# Shaping an antibody interface against NAD(P)H-quinone oxidoreductase subunit I

This site poses a problem of mixed chemistry. Proline, valine, isoleucine and cysteine offer nonpolar surface, but they lie among glutamines and arginines that need water or polar partners. A binder has to cover the first group without stranding the second.

The target is annotated as the chloroplastic NAD(P)H-quinone oxidoreductase subunit I, from a bacterial source, and the sequence may represent one domain.

Target sequence: MRRYEQGSFYLAIEPRRCKGCGVCVQSCPQGVLALNGEGKVEAVEIARCVFCGICEQRCPDFAISVHKERVIQPSFV

Starting antibody Fv: VH: EVQLQESGAELVRPGTSVKMSCKAAGYTFEDYGIGWVKQRPGHGLEWIGDIVLRNGFTNYNEKFKGKATLTADTSSSTAYMQLSSLTSEDSALYYCARIDYELFFSMDYWGQGTLVTVSA VL: DIVMTQSPASLSASVGETVTITCRASENVNDFLTWYQQKQGKSPQLLVYNANSLEEGVPSRFSGSGSGTQFSLKINSLQPEDFGSYYCQHNFFYLRTFGTGTKLEIK

Modelled complex:
């Protein structure tokens, strides 16, 4: 699994799940993603990413996920 | 209520620069983008560029690279556009608009426009 | 560059008629197509995003359709307040291009 970070937010990509269909590349309105030489998705411009989640929603193989908020831990008494 | 308030009309001379502002209210400024649009009579709407407010990353229409510069100040919730080397072709109404990433990157709220007149 | 061509360029219609405005992209833009309405002397307003999703507050007589390179905006039962200009826009792959525009005049 690879992480592509922008501050505390990141995209997580698992290349072993990616079948190279290109749906996420075609679905990114910011042009963040591309297929590499092995036909697997990678983030080529993480600085454009706005963490909208369209790529996650449209990936049929669950190879890419969006993480944009820290989980706020509840206070323990 | 979401509001975008643009700066007032500008009458400027050729060869100079102008910087206009777009002040946002009623929402979390950094969660959205700001796009800029030119409108001249008979030319419709023309996209200039946009800025990702979370990190300041900019995308420009190639036609406007070197002409327009987009910046923002998140502490004042204000986006800026500077136009350089003004000519009569730059006389237009300039809109700012909020880019809503959850509405498929559509421009869901627009300012009232800044009229720029370039006159010798 | 993706060119966005609208037809017709202008259109006159009577109240109560149904009109259709088309938008053609020179390349596939998937479903990244938005429609805006601009009334005379006013800022543009969002009507339809993602090709066929109505913005909140837009009357149900408006509908968008299409994908890829062919898109349409349909206005059923035209009302006097629908007078103005209509623009499509793609926002495919970090770029944006507005369509050439359609001016709708009420007879």
């Amino acid at each position: 699994m690879r992480r592509y970070e922008q501050g505390s937010f990141y995209l997580a990509i698992e290349p072993r799940r990616c079948k190279g269909c290109g749906v996420c590349v075609q679905s990114c309105p910011q042009g963040v993603l591309a297929l590499n030489g092995e036909g697997k998705v990678e983030a080529v411009e993480i600085a454009r990413c706005v963490f909208c989640g369209i790529c996650e929603q449209r990936c049929p193989d669950f190879a890419i996920s969006v993480h944009k908020e820290r989980v706020i831990q509840p206070s323990f008494v | 209520e979401v509001q975008l308030q643009e700066s007032g009309a500008e009458l400027v001379r050729p060869g100079t620069s102008v910087k206009m502002s777009c002040k946002a209210a009623g929402y979390t400024f950094e969660d959205y983008g700001i796009g800029w649009v030119k409108q001249r009579p008979g030319h419709g709407l023309e996209w200039i560029g946009d800025i990702v407010l979370r990190n300041g990353f900019t995308n420009y229409n190639e036609k406007f690279k070197g002409k327009a510069t987009l910046t923002a100040d998140t502490s004042s919730s204000t986006a800026y556009m500077q136009l350089s080397s003004l000519t009569s072709e730059d006389s237009a109404l300039y809109y700012c608009a909020r880019i809503d990433y959850e509405l498929f990157f559509s421009m869901d709220y627009w300012g009232q426009g800044t009229l720029v007149t370039v006159s010798a | 560059d993706i060119v966005m061509t609208q037809s017709p360029a202008s259109l006159s219609a009577s109240v109560g008629e149904t009109v259709t405005i088309t938008c053609r992209a020179s390349e596939n833009v998937n479903d990244f197509l938005t429609w805006y309405q601009q009334k005379q002397g006013k800022s543009p307003q969002l009507l339809v995003y993602n090709a066929n999703s109505l913005e909140e507050g837009v009357p149900s007589r408006f509908s968008g359709s299409g994908s890829g390179t062919q898109f349409s905006l349909k206005i059923n039962s035209l009302q006097p307040e629908d007078f103005g200009s209509y623009y499509c826009q793609h926002n495919f792959f970090y770029l944006r291009t507005f369509g050439t525009g359609t001016k709708l005049e009420i007879k």

All structures and effects described here are computed from models of the interface, not measured. H: and L: mark the antibody's heavy and light chains, numbered sequentially along each, while residues without a prefix belong to the target. Each candidate is compared with the template, meaning the best design so far.

## H:Asn59Gly + L:Phe32Leu + L:Phe92Leu

Predicted affinity falls sharply. In the template, H:Asn59 in CDR-H2 hydrogen-bonds to Arg48, L:Phe32 in CDR-L1 covers Ser27, Pro29 and Ile54, and L:Phe92 in CDR-L3 rests on Gln26. Glycine removes a polar side chain and the leucines offer less flat surface, but the candidate yields no reliable pose to show which matters.

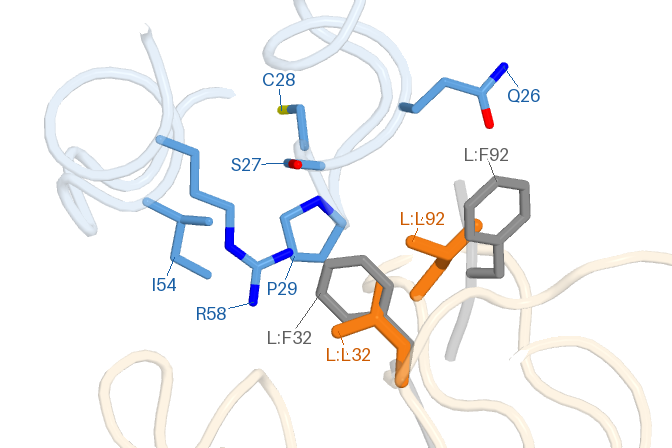
L:Phe32Leu and L:Phe92Leu overlaid on the template's pose near Gln26, Ser27, Pro29 and Ile54, with old side chains gray, new ones orange and target residues blue. These views use one predicted model apiece and draw its polar contacts as dashes; only those that persist from model to model count as bonds in the text.

## H:Tyr101Asn + L:Phe93Tyr

This pair gives a large predicted loss. H:Tyr101 in CDR-H3 normally lies against Val50, and L:Phe93 in CDR-L3 against Gly31. A small amide is plausibly a poor cover for valine, though without a trustworthy model the added tyrosine hydroxyl cannot be cleared either.

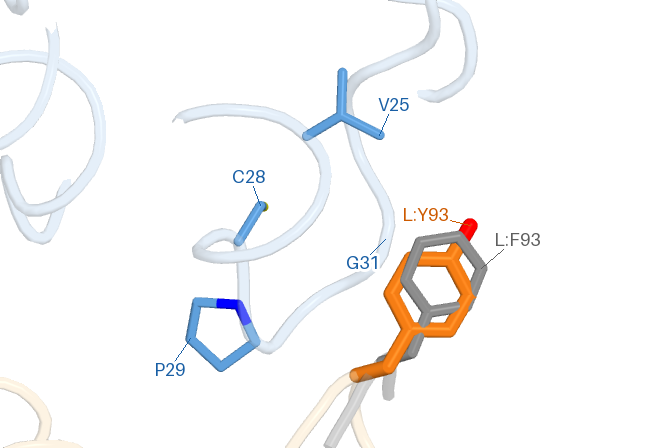
L:Phe93Tyr beside Pro29 and Gly31.

## H:Phe57Tyr + H:Phe104Tyr

Predicted binding is essentially unchanged. In CDR-H2, H:Tyr57 keeps phenylalanine's contact with Ala47 and Arg48 but loses Glu45. In CDR-H3, H:Tyr104 still meets Ile54. The bond from H:Asn59 to Arg48 disappears, and neither hydroxyl finds a steady partner. The template stays.

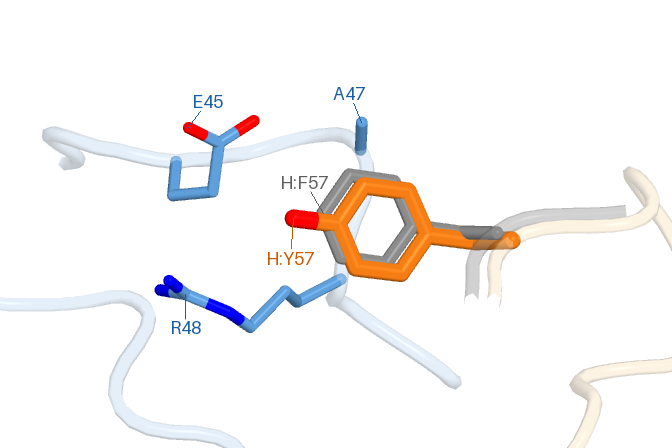
H:Phe57Tyr near Glu45, Ala47 and Arg48.

## H:Phe104Tyr + L:Phe93Leu + L:Tyr94Phe

Computed binding goes down steeply, and the pose becomes uncertain. The template's L:Tyr94 lies along Gln30 and Arg48 and makes a backbone hydrogen bond with Pro29. Since H:Phe104Tyr appears tolerated in the previous candidate, suspicion falls on CDR-L3, which gives up both that tyrosine's hydroxyl and the ring over Gly31.

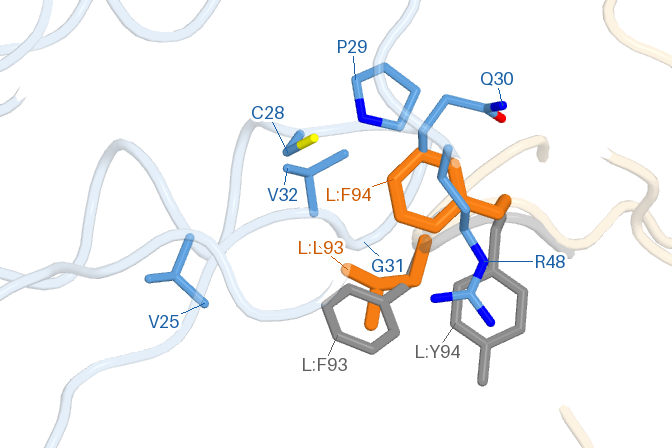
L:Tyr94Phe and L:Phe93Leu on the template's pose, around Pro29, Gln30, Gly31 and Arg48.

## H:Asn55Ala + H:Phe105Tyr + L:Asp31Glu

These changes are expected to reduce affinity greatly. H:Asn55 in CDR-H2 bonds to the Ala47 backbone, H:Phe105 in CDR-H3 nestles among Pro29, Gln30, Val50 and Cys52, and L:Asp31 in CDR-L1 forms a salt bridge with Arg58. A hydroxyl could be costly in that largely nonpolar patch, and a longer acid could misalign the bridge, but no dependable structure tests either idea.

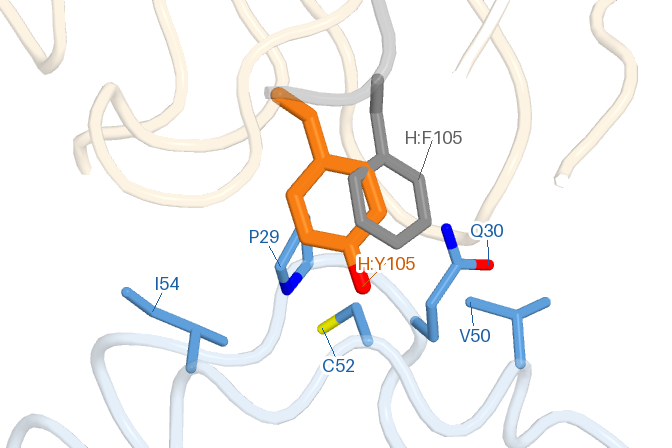
H:Phe105Tyr among Pro29, Gln30, Val50 and Cys52.

## H:Phe105Lys + L:Asn91Leu

Predicted binding is severely reduced, with no credible pose. L:Asn91 in CDR-L3 only grazes Pro29 in the template, so the likelier cause is the lysine, which puts a flexible, charged chain where a ring covered Pro29, Val50 and Cys52.

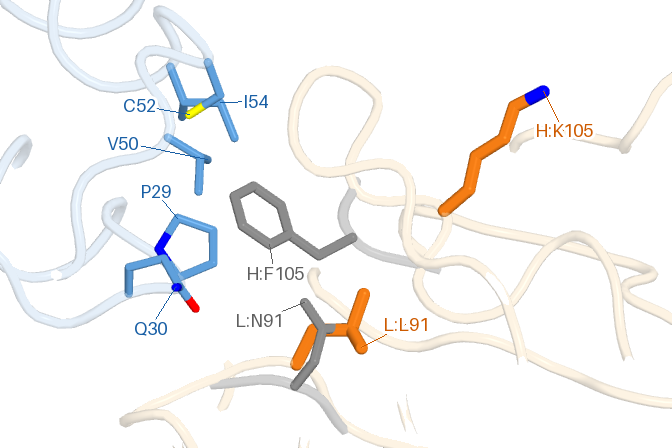
H:Phe105Lys and L:Asn91Leu on the template's pose, near Pro29, Val50 and Cys52.

## L:Phe92Gln + L:Phe93Leu

The result is a predicted loss. Both replacements make only glancing contact where the rings rested on Gln26 and Gly31, and L:Asn30 in CDR-L1 loses its bond to the Gln26 backbone. H:Phe105 now reaches Ile54 and L:Asn50 bonds to Arg58, apparently without making up the difference.

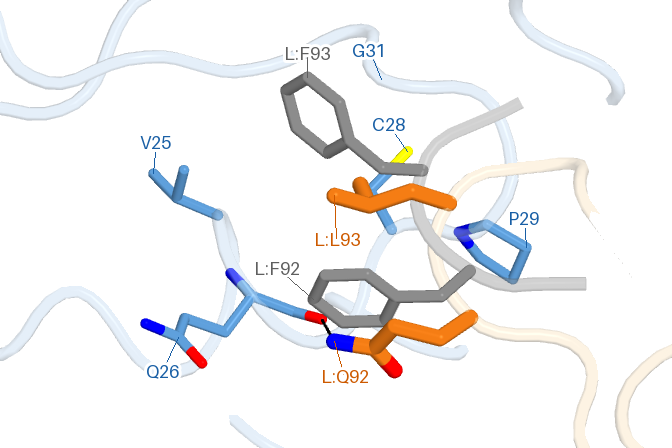
L:Phe92Gln and L:Phe93Leu near Gln26, Pro29 and Gly31.

## H:Phe105Glu + L:Phe93Thr

Computed binding goes down. H:Glu105 stays against Pro29 and hydrogen-bonds to Gln30, but leaves Val50 and Cys52. L:Thr93 trades the Gly31 contact for a backbone bond with Pro29. The new polar bonds seem not to repay the lost nonpolar cover.

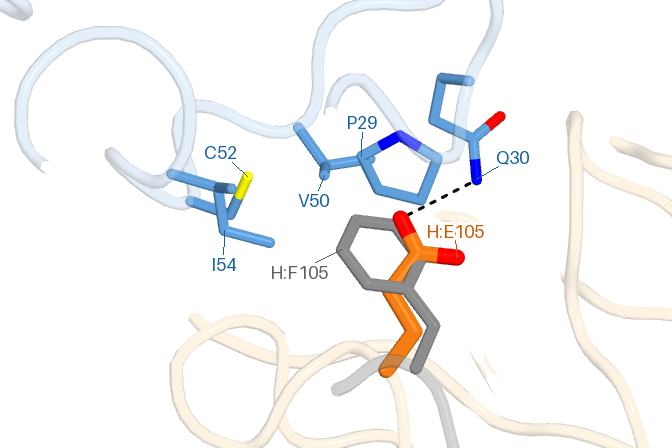
H:Phe105Glu near Pro29, Gln30, Val50 and Cys52.

## H:Val52Ile + L:Phe32Trp + L:Phe92Ile

Predicted affinity falls a long way. H:Val52 in CDR-H2 already touches Val50, and L:Phe32 already meets Ser27, Pro29 and Ile54, so enlarging them may cause crowding. The ring on Gln26 goes too, and the model is too uncertain to separate these effects.

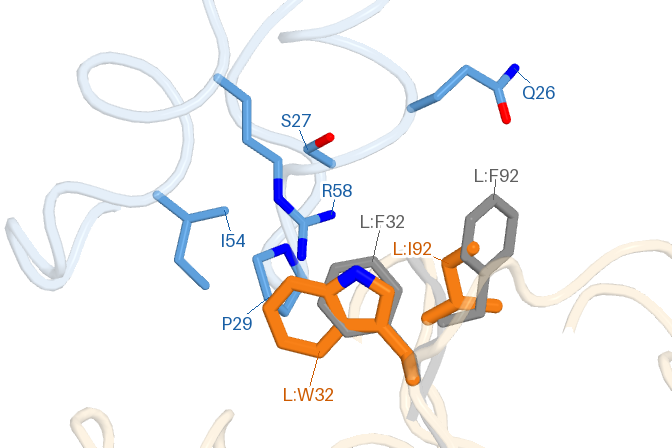
L:Phe32Trp and L:Phe92Ile on the template's pose, near Gln26, Ser27, Pro29 and Ile54.

## H:Arg54Leu + H:Phe57Leu + L:Phe92Arg

Computed binding holds about level, so the template remains. In CDR-H2, H:Leu54 gives up arginine's hydrogen bonding to Gln6 but keeps Phe9 and adds Phe51. H:Leu57 retains only Arg48, L:Arg92 skims Gln26, and L:Phe93 leaves Gly31. Meanwhile H:Tyr101 gains Cys52 and L:Asn50 bonds to Arg58. These edge positions seem able to trade one kind of contact for another.

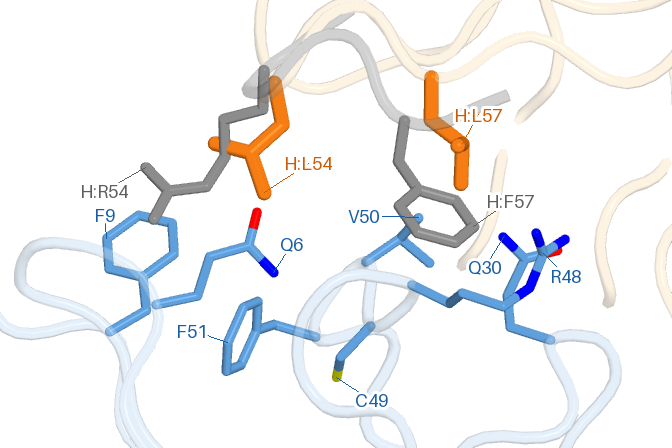
H:Arg54Leu and H:Phe57Leu near Gln6, Phe9, Arg48 and Phe51.

## H:Phe105Val + L:Phe32Asp

Predicted binding is reduced. H:Val105 reaches only Pro29. L:Asp32 abandons Ser27, Pro29 and Ile54 to pair with Arg58, while L:Asp31 loses that bridge. Hydrogen bonds from H:Arg54 to the Gln6 side chain and from L:Asn30 to Gln26 also go. New contacts form (H:Asn59 with Gln30, H:Tyr101 with Cys52, H:Glu102 with Lys68), yet they appear a poor exchange for the rings around Pro29.

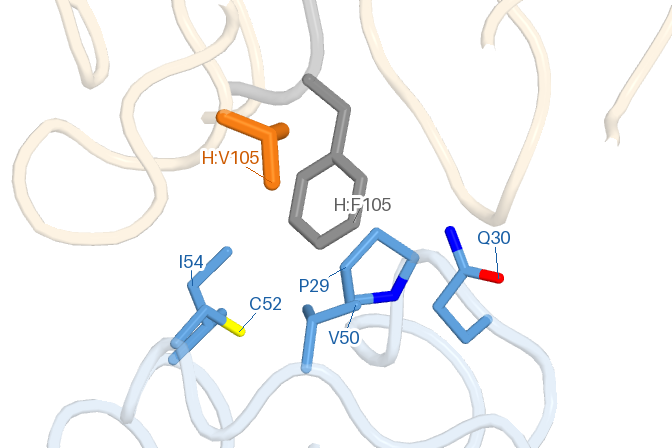
H:Phe105Val near Pro29, Val50 and Cys52.

## H:Arg54Lys + L:Asn30His + L:Tyr94Pro

A large predicted loss follows, and no convincing pose emerges. The changes disturb template contacts with Gln6 and Phe9, the Gln26 backbone, and Pro29, Gln30 and Arg48, respectively. Proline is a natural suspect because it removes the tyrosine ring, lacks a backbone NH and constrains CDR-L3.

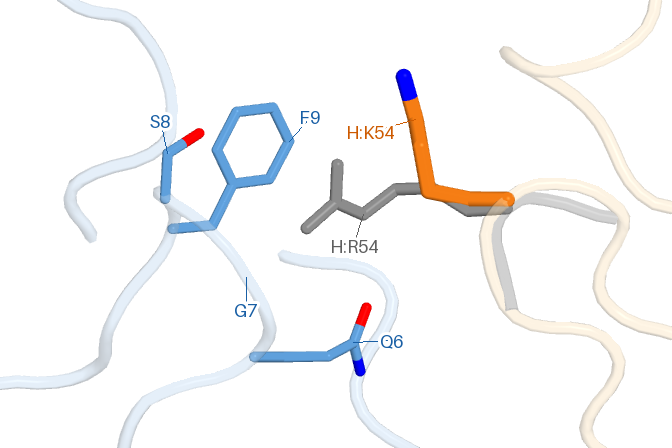
H:Arg54Lys on the template's pose, beside Gln6 and Phe9.

## H:Phe104Leu + L:Phe32Trp

This pair is expected to reduce affinity sharply. Both original rings touch Ile54, and one shrinks while the other grows. As with the earlier L:Trp32 candidate, the complex cannot be modelled reliably, which suggests a tight size limit there without proving it.

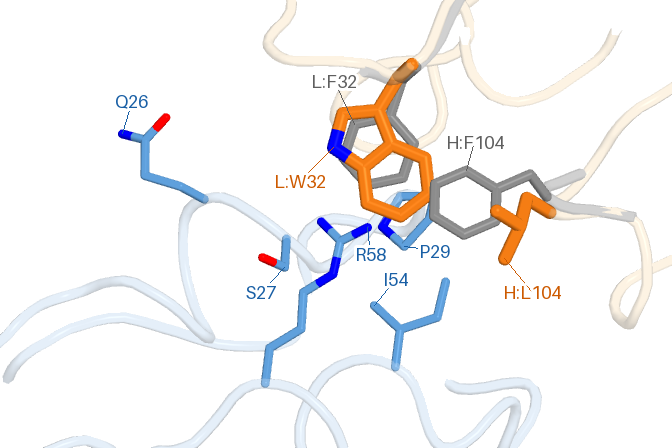
L:Phe32Trp and H:Phe104Leu on the template's pose, around Ser27, Pro29 and Ile54.

## H:Asn55Pro + L:Leu95Pro

Predicted affinity rises, and this candidate becomes the template. H:Pro55 rests on Gln6 in place of asparagine's bond to the Ala47 backbone. Position L:95 in CDR-L3 has no lasting target contact before or after, but its neighbors L:Tyr94 and L:Arg96 now hydrogen-bond to Gln30, and H:Glu102 pairs with Lys68.

H:Arg54 loses its bond to the Gln6 side chain, H:Phe57 leaves Ala47, and L:Phe93 loosens from Gly31. The prolines may hold their loops in more useful shapes, although neither is tested alone.

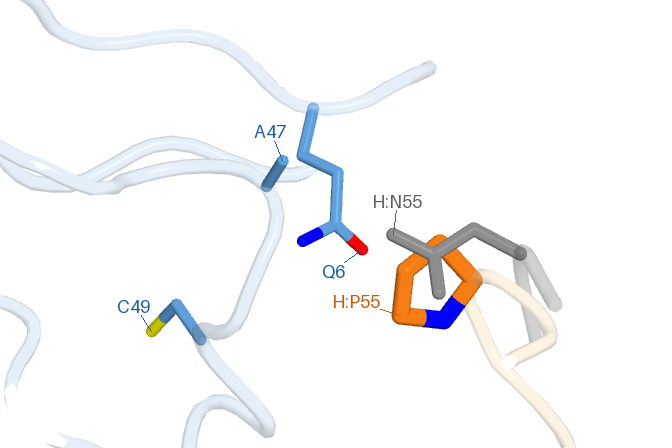
H:Asn55Pro near Gln6 and Ala47.

## H:Glu102Ile + H:Phe104Glu + L:Asn91Ile

Computed binding goes down heavily. Isoleucine cannot keep the CDR-H3 salt bridge from H:Glu102 to Lys68, and glutamate replaces a ring that now lies on both Ile54 and Arg58. Either could hurt, as could a branched side chain at L:91 near Pro29, but the pose is too doubtful to tell.

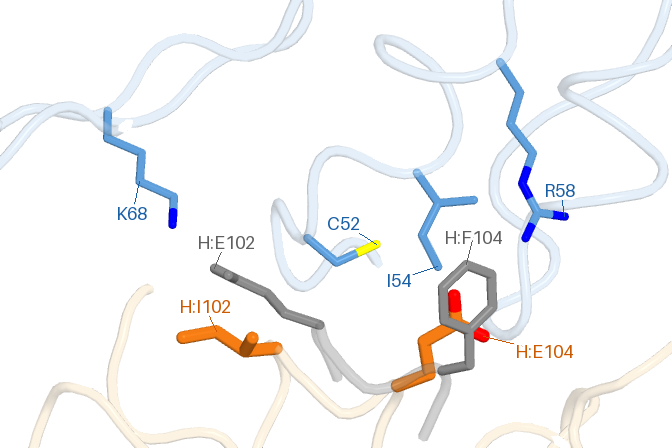
H:Phe104Glu and H:Glu102Ile near Ile54, Arg58 and Lys68.

## L:Phe92His + L:Phe93Lys

This pair brings a large predicted gain and is carried forward. In the current template, both phenylalanines merely brush the stretch from Gln26 to Gly31. Their replacements also touch lightly, while L:Arg96 gains contact with Pro29. The contacts do not explain a gain this size. One possibility is that polar side chains suit these loosely engaged positions once L:Pro95 is present.

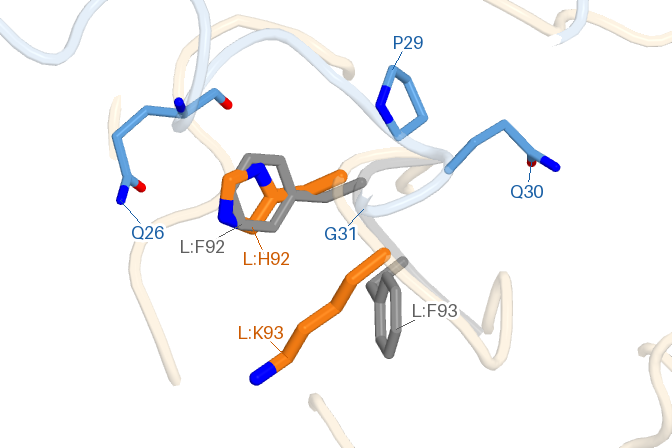
L:Phe92His and L:Phe93Lys near Gln26, Pro29 and Gly31.

## H:Phe57Gln + H:Phe104Tyr + L:Phe32Leu

Predicted affinity falls. H:Gln57 stays on Arg48 and bonds to the Ala47 backbone, and H:Tyr104 keeps Ile54 while exchanging Arg58 contact for a bond to Gln57. H:Pro55 gains Arg48, L:Asn50 gains Arg58 and L:His92 settles on Gln26. However, L:Leu32 loses Ile54 and scarcely reaches Ser27 and Pro29, and the Lys68 salt bridge breaks. Those losses plausibly outweigh the additions.

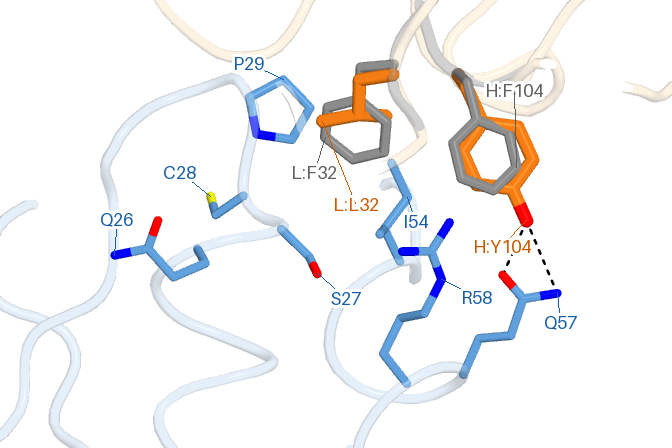
L:Phe32Leu and H:Phe104Tyr near Ser27, Pro29, Ile54, Gln57 and Arg58.

## H:Phe57Tyr + L:Asn30Thr + L:Asn91Thr

Predicted binding is improved, and the changes are kept. H:Tyr57 preserves phenylalanine's contact with Arg48 and adds hydrogen bonds to Gln30 and the Arg48 backbone. L:Thr30 gives up asparagine's bond to the Gln26 backbone, but L:His92 moves against Gln26. L:Thr91, like asparagine, only grazes Pro29.

The tyrosine is an appealing explanation, though the threonines may contribute. The same change makes neither bond in the earlier, neutral candidate, so its value probably depends on its surroundings.

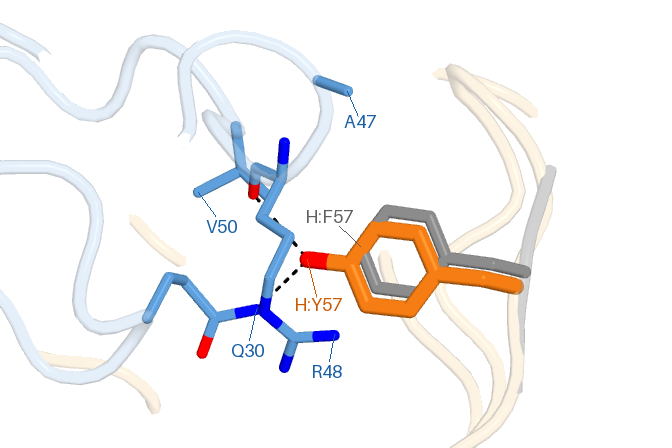
H:Phe57Tyr near Gln30 and Arg48.

## What this target wants

This last candidate is the best overall, with a confidently modelled interface and much stronger predicted binding than the start. It carries H:Asn55Pro + H:Phe57Tyr + L:Asn30Thr + L:Asn91Thr + L:Phe92His + L:Phe93Lys + L:Leu95Pro.

Final design: VH: EVQLQESGAELVRPGTSVKMSCKAAGYTFEDYGIGWVKQRPGHGLEWIGDIVLRPGYTNYNEKFKGKATLTADTSSSTAYMQLSSLTSEDSALYYCARIDYELFFSMDYWGQGTLVTVSA VL: DIVMTQSPASLSASVGETVTITCRASENVTDFLTWYQQKQGKSPQLLVYNANSLEEGVPSRFSGSGSGTQFSLKINSLQPEDFGSYYCQHTHKYPRTFGTGTKLEIK

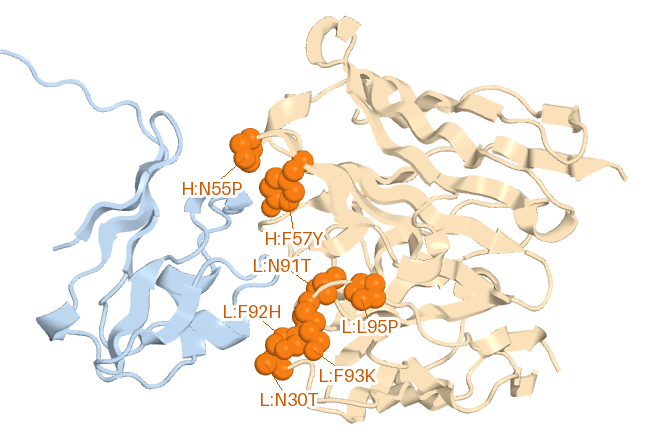
The whole final complex, with the target pale blue, the binder pale orange and side chains that differ from the start as orange spheres.

The predictions favor an aromatic center. H:Phe105 covers Pro29, Gln30, Val50, Cys52 and Ile54, and L:Phe32 meets Ser27, Pro29 and Ile54. Every candidate replacing either has lower predicted affinity, though always alongside other changes. H:Val52 and H:Tyr101 supply nonpolar contact with Val50. H:104, over Ile54 and Arg58, seems to want a ring, with tyrosine tolerated in one setting.

Around that center, the models favor well-placed polar groups. Gln30 is met by H:Tyr57, L:Tyr94 and L:Arg96, Arg48 by H:Tyr57 and H:Asn59, and the Gln26 backbone by L:His92. The acids L:Asp31 and H:Glu102 pair with Arg58 and Lys68. Prolines at H:55 and L:95 are favored together, as are L:His92 and L:Lys93, while H:54 appears able to meet Phe9 with either arginine or leucine.

The predictions argue against resizing or charging the central phenylalanines, replacing L:Tyr94, and giving up nonpolar cover of Pro29, Val50 and Ile54 in exchange for extra hydrogen bonds.